The target is a DUF1488 domain-containing protein from Methylobacterium, and the sequence shown may be just one domain of it.

Target sequence: MALESYAASSSAVIDRETGAHVRFAMLDGDALVPCRVTFEALHHLFAVEGQPFDPLDLFRRYRLVVEDAAAEKHEREGATDGWIHLDDADFG

The binder was a 123-residue nanobody (VHH), which began as: QLQLQESGPGLVKPSETLSLTCTVSGGSVSNEYYAWGWIRQPPGKGLEWIGDIDAEDFALYNPSLENRVTISVDTSKNQFSLKLSSVTAADTAVYYCAREDLRGPRPNSFDVRGQGTLVTVSS

A model of the two together, with the target as the first chain:
């Protein structure tokens, strides 16, 4: 069952609980699946070294890559405590 | 075979706008997996990233230049462009257009770039 995009970049937010993730959602059919990706992973995807960019801007730039990684992890292992958690190890 | 070719004036007067176009052949500027960007190399210095734009018309710019730079796409001509306003002698450089693979595992480099074009800012 492939996850699908819920909304473009407009629903993504800084995860205030962790302070280190962008939080977003995907769809599994009609069900929302909460997802989060570390700032570190987003910065490693960005090709320009050493530039501090807003993590939400990086998420928007790499949204397709991040959503593909979330869908792939969901297919492989399902959610953990109802979430899909992404870090550097999930890219590549 | 993807090819990128820069075009535009080689000489620009101080305070005016530097304008370059990159023509893409063998691929599409609308491809969602790529961003299209500009880098430059001032004489005797290293490469400097200027910015890039993706298929959703979302641009990212080098913060040191962002108040002077605009990158845009013309999908009907399969081209993207650079405008850099209020130029000075410090903007003299070889300018390259380039493609970034947004799914690639290799940050810090473009996978394809043009041959480059020298732009001189001079009275």
């Amino acid at each position: 069952m492939a996850l699908e995009s819920y909304a473009a970049s407009s629903s993504a937010v800084i995860d205030r609980e962790t302070g280190a993730h962008v939080r977003f959602a995907m769809l599994d059919g009609d069900a929302l699946v909460p997802c989060r990706v570390t700032f570190e992973a987003l910065h490693h995807l960005f090709a320009v070294e050493g530039q501090p960019f807003d993590p939400l801007d990086l998420f928007r730039r790499y949204r397709l890559v991040v959503e593909d990684a979330a869908a792939e992890k969901h297919e492989r292992e399902g959610a953990t405590d109802g979430w899909i958690h992404l870090d550097d190890a999930d890219f590549g | 075979q993807l090819q990128l070719q820069e075009s535009g004036p080689g000489l620009v007067k101080p305070s005016e706008t530097l304008s370059l176009t990159c023509t893409v052949s063998g691929g599409s500027v609308s491809n969602e997996y790529y961003a299209w960007g500009w880098i430059r190399q001032p004489p005797g210095k290293g490469l400097e990233w200027i910015g890039d734009i993706d298929a959703e018309d979302f641009a990212l710019y080098n913060p040191s230049l962002e108040n002077r730079v605009t990158i845009s796409v013309d999908t009907s001509k399969n081209q993207f462009s650079l405008k850099l306003s209020s130029v000075t002698a410090a903007d003299t450089a070889v300018y390259y257009c380039a493609r970034e693979d947004l799914r690639g595992p290799r940050p810090n480099s473009f996978d394809v770039r043009g041959q480059g074009t020298l732009v001189t800012v001079s009275s």

The site of interest on the target comprises the helical residues L45, F46, D57, L58, R60, R61, Y62, L64, V65 and F91, along with the loop residues V48, Q51, P52 and G92. Numbering is sequential along each chain, with no antibody scheme applied. None of these binders was made or tested, so structures and outcomes alike are computed. In each round, a script mutated the incumbent, the best design so far.

## Round 1

Per the predictions, D54->N + R103->S appeared to compromise binding. The mutations removed a negative charge from the binder's CDR2 loop and a positive one from CDR3. Neither the starting design nor the variant could be placed reliably on the target, so contacts could not explain the result. The starting design remained the incumbent.

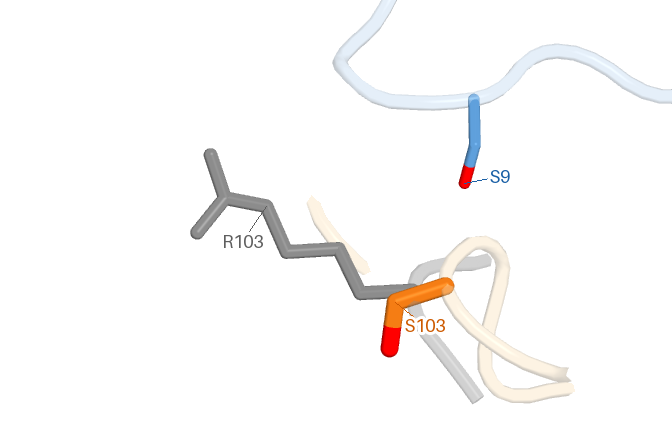
R103->S is shown near target S9, with the old side chain gray, the new one orange and the target's residues blue. Here and below, any dashes link polar atoms that lie close in one sampled model; some don't hold up in repeat predictions, and the text doesn't count them.

## Round 2

In this model, E32->M + E56->W appeared to leave the binder worse at binding. Acidic residues in CDR1 and CDR2 became hydrophobic ones, which generally help only when they can be buried. No dependable binding geometry emerged, and the pair was dropped.

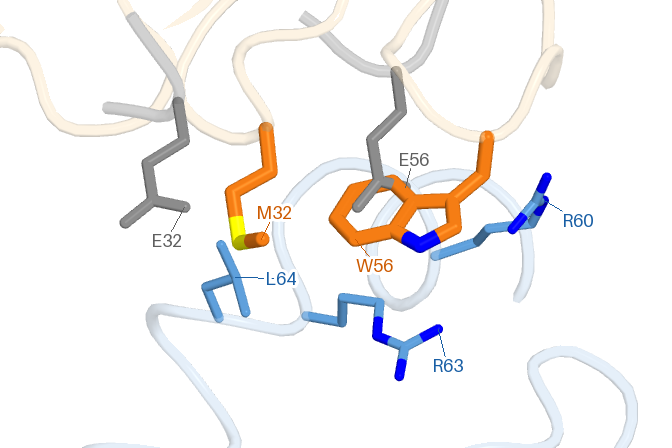
E56->W and E32->M are shown with target R60, R63 and L64.

## Round 3

For E32->D + D54->P + N108->Q + S109->F, the computed verdict was an impaired binder. The set shortened an acid in CDR1, introduced a rigid proline into CDR2 and enlarged two CDR3 side chains. With the placement still uncertain, the cause was unclear, and none was kept.

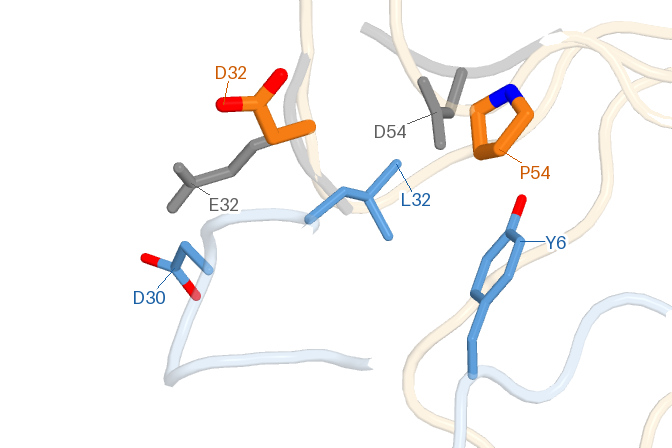
D54->P and E32->D are shown with target Y6, D30 and L32.

## Round 4

The sequence containing E32->Y + F58->Y was predicted to bind more loosely. CDR1 traded an acid for an aromatic ring, while a ring in CDR2 gained a hydroxyl. Neither tyrosine had a reliable target partner, and the incumbent stood.

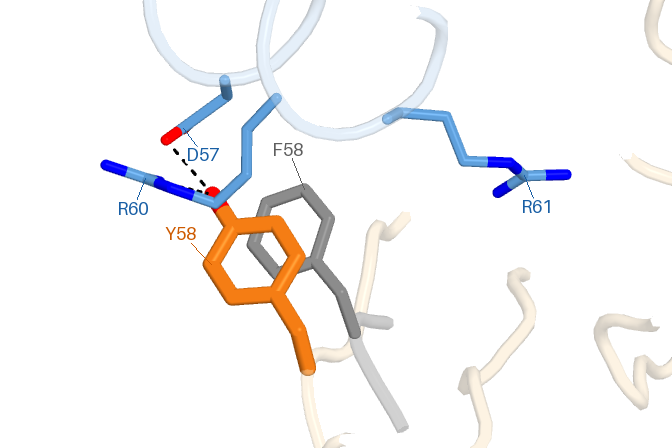
F58->Y is shown with target D57, R60 and R61.

## Round 5

Per the calculations, E32->D + Y61->G + R103->H + P107->E appeared to weaken binding. CDR2 lost an aromatic side chain and CDR3 became more negative. Adding glycine and removing proline may also have loosened the loops, but no trustworthy complex supported that inference. The set was discarded.

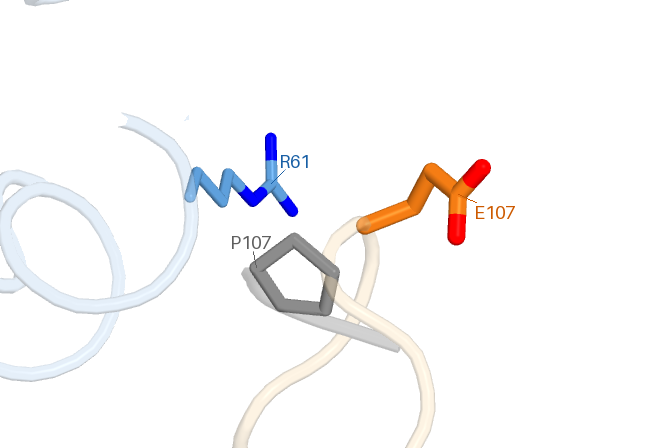
P107->E is shown with target R61.

## Round 6

As modelled, E32->V + I53->Y + F58->Q + L60->Y left the nanobody a poorer binder. It removed a CDR1 charge and redistributed the aromatic bulk of CDR2. How the variant met the target was unresolved, and it was not retained.

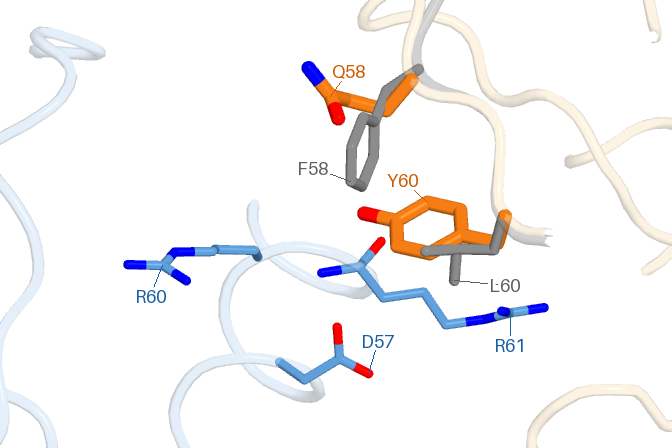
L60->Y and F58->Q are shown with target D57, R60 and R61.

## Round 7

The D52->W + L60->W variant drew a verdict of impaired predicted binding. Two large indole rings replaced an acid and a leucine, possibly crowding CDR2, though the structure was too uncertain to tell. The starting design stayed in place.

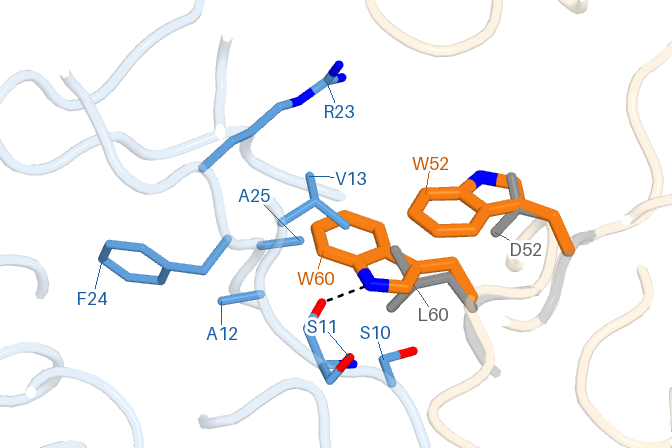
L60->W and D52->W are shown with target S10 to V13 and R23 to A25.

## Round 8

The sequence carrying I53->Q + R103->I was expected to hold the target less tightly. A hydrophobic CDR2 residue became polar, and a charged CDR3 residue became hydrophobic. No credible contacts accounted for the decline, and both mutations were set aside.

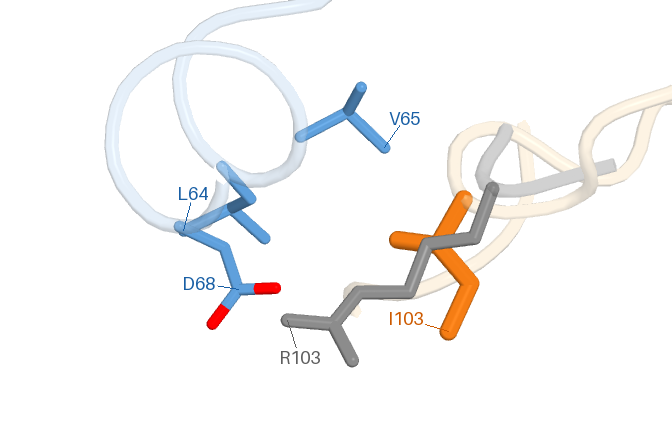
R103->I is shown with target L64, V65 and D68.

## Round 9

Per the predictions, E56->D + S109->A appeared to be neutral. The variant could be placed on the target, but its shortened side chains contributed little contact: binder D56 grazed target R60, and binder A109 grazed target A47. The incumbent was unchanged.

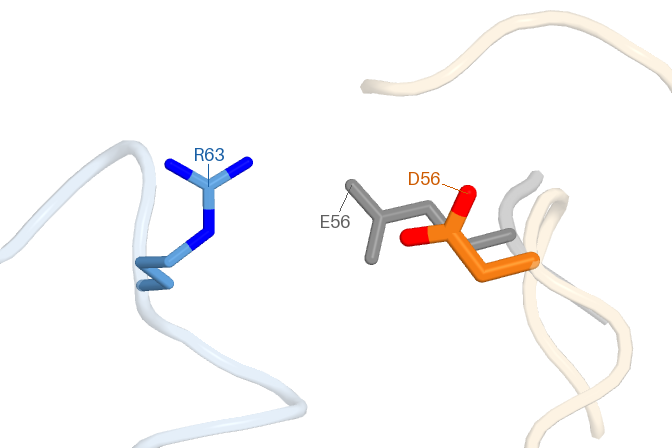
E56->D is shown with target R63.

## Round 10

In this model, G104->A + S109->N appeared to leave the binder better at binding. Unlike the starting design, it adopted a defined position, although neither new CDR3 residue touched the target consistently. Alanine restricts the backbone more than glycine, so a better-organized loop was a possible reason, but neither mutation was tried alone. This variant became the incumbent.

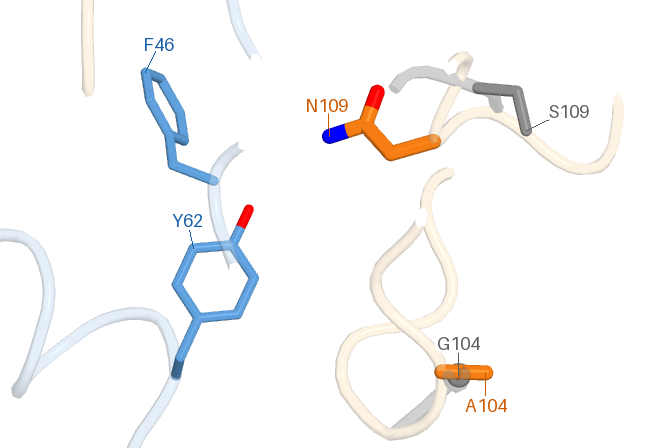
S109->N and G104->A are shown with target F46 and Y62.

## Round 11

For P105->R + P107->R, the computed verdict was an improved binder. In CDR3, P105 had rested against target L45 and Y62. R105 instead reached target V65, A69 and F91, formed salt bridges with D68 and E72, and hydrogen-bonded to the backbone of D90. Binder P107 had only brushed target A47, whereas R107 lay against target H44, F46 and E49, forming a salt bridge with the last. Binder F110 also gained contact with target A47.

Arginine plausibly suited this surface because its long stem can cover hydrophobic groups while its charged tip pairs with acids. Both mutations were carried forward.

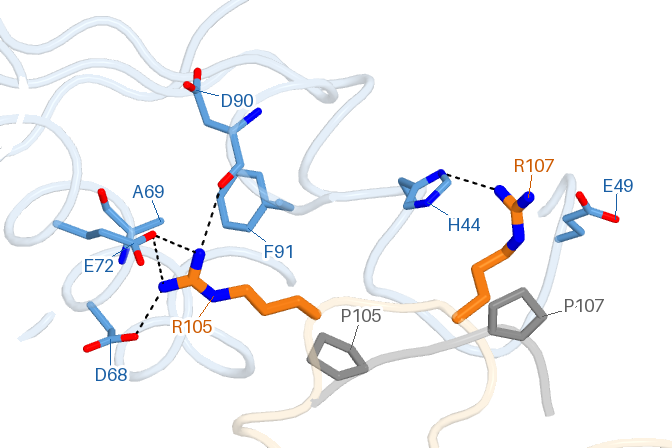
P105->R and P107->R are shown with target H44, E49, D68, A69, E72, D90 and F91.

## Round 12

The sequence containing F58->Q + E100->I + L102->F + R103->V was predicted to bind far more loosely. Binder F58 had leaned on target D57 and R60, with a backbone hydrogen bond to R61. In CDR3, E100 had hydrogen-bonded to target Y62, L102 had nestled against target R61 and Y62, and R103 had skimmed target V65.

The variant no longer had a reliable placement. Isoleucine cannot replace glutamate's side-chain hydrogen bond, and the changes at binder positions 58 and 102 may have spoiled the fit, but their effects could not be separated. The incumbent stood.

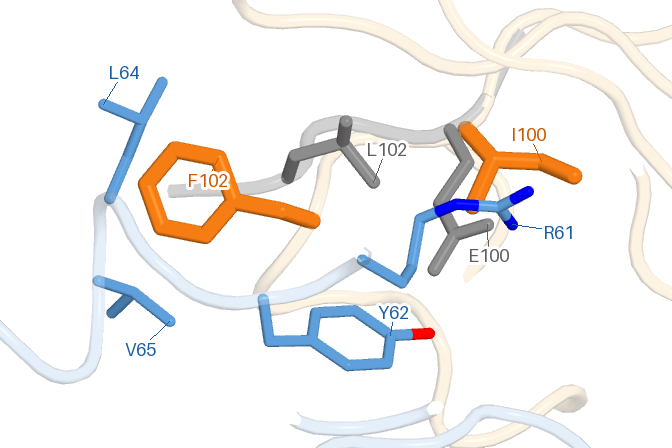
L102->F and E100->I are shown with target R61, Y62, L64 and V65.

## Round 13

Per the calculations, R105->P + N109->A appeared to compromise binding. The restored proline sat against target L45, Y62 and V65, giving up the salt bridges to D68 and E72 and the hydrogen bond to D90. Binder F110 also lost its contact with target A47. Binder position 109 only grazed A47 before and after, so losing arginine was the likelier cause, though it was not isolated. Neither mutation was kept.

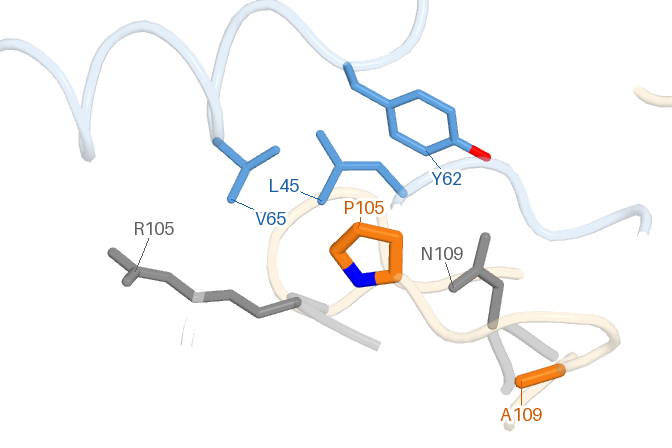
R105->P and N109->A are shown with target L45, Y62 and V65.

## Round 14

In this model, D54->N + F58->K appeared to leave the binder much worse at binding. Binder D54 had formed a salt bridge with target R61, and binder F58 had covered target D57 and R60. The variant had no dependable position. Removing an acid and adding a lysine beside two target arginines probably upset the charge match of CDR2. The pair was dropped.

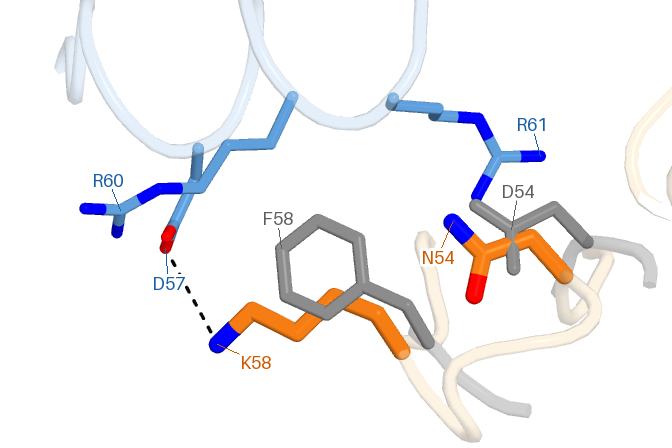
F58->K and D54->N are shown with target D57, R60 and R61.

## Round 15

For E32->N + E56->D + N108->F + N109->Y, the predicted verdict was a greatly improved binder. In CDR3, N108 had lacked a steady partner, while F108 settled against target V48 and Q51. Binder position 32 still only brushed target L64, and Y109 made no lasting contact. Shortening binder E56 reduced its salt bridge with target R60 to a glancing touch.

The whole binder also shifted. Its framework W49 moved from target F46, V48 and F53 to Q51, its framework P63 met target P52, and its R105 gained a hydrogen bond to the backbone of target F91. The new aromatic packing and the shift plausibly helped together, but no single mutation could be credited. All four were carried forward.

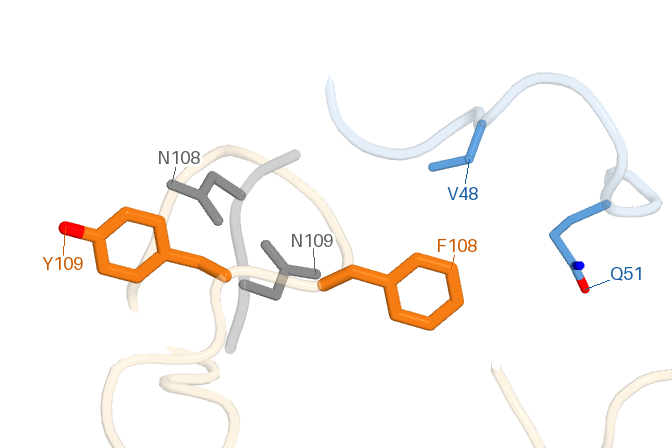
N108->F and N109->Y are shown with target V48 and Q51.

## Round 16

The sequence containing Y33->V + A35->Y + I53->D + R106->I was predicted to bind much more weakly. In CDR1, Y33 had lain against target L64, and A35 against target R61. Binder I53 and R106 had touched the target only lightly. The variant lost its defined placement, perhaps because valine lacked tyrosine's reach, Y35 crowded target R61, or the new charge at 53 disturbed CDR2. The set was discarded.

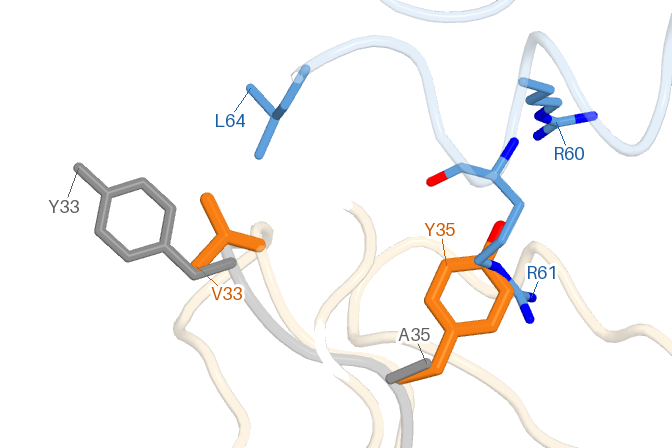
A35->Y and Y33->V are shown with target R60, R61 and L64.

## The final design and what the target wants

The best design came from round 15 and was predicted to bind far better than the start, with a confidently modelled interface. Relative to the start, it carried E32->N + E56->D + G104->A + P105->R + P107->R + N108->F + S109->Y.

Final sequence: QLQLQESGPGLVKPSETLSLTCTVSGGSVSNNYYAWGWIRQPPGKGLEWIGDIDADDFALYNPSLENRVTISVDTSKNQFSLKLSSVTAADTAVYYCAREDLRARRRFYFDVRGQGTLVTVSS

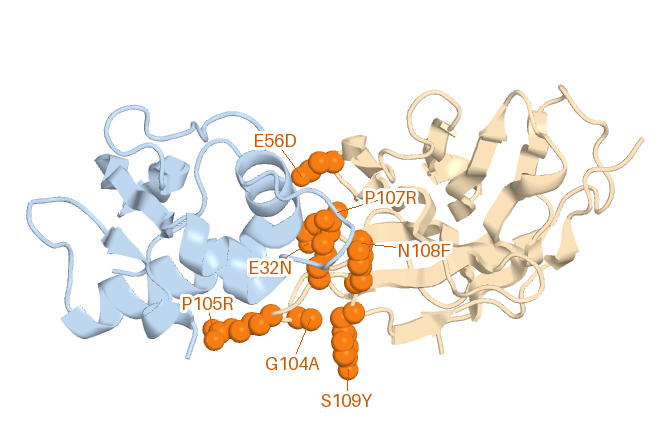
The whole final complex is shown with the target pale blue, the binder pale orange and the side chains that differ from the start as orange spheres.

The predictions favor a binder that surrounds target R61 with acids and close packing. Binder D52 and D54 supplied the salt bridges, while small A35 and aliphatic L60 and L102 fitted around that arginine. Aromatic binder residues covered its neighbours, with F58 on target D57 and R60, and Y33 on target L64. Binder E100 provided a hydrogen-bond partner for target Y62.

Further along CDR3, the predictions favor long arginines at 105 and 107 and an aromatic residue at 108. In the final complex, R105 engaged target F91, R107 lay across target F46, V48, L58 and Y62, and F108 met target V48 and Q51. The arginines' earlier salt bridges were gone, suggesting that reach and packing mattered as well as charge. Framework W49 and P63 extended the interface over target Q51 and P52.

The predictions argue against making CDR2 more positive near target R60 and R61, returning binder position 105 to proline, or reshaping the contacts at binder positions 33, 35, 58, 100 and 102. Because every round combined mutations, these preferences are firmer for groups of residues than for any one alone.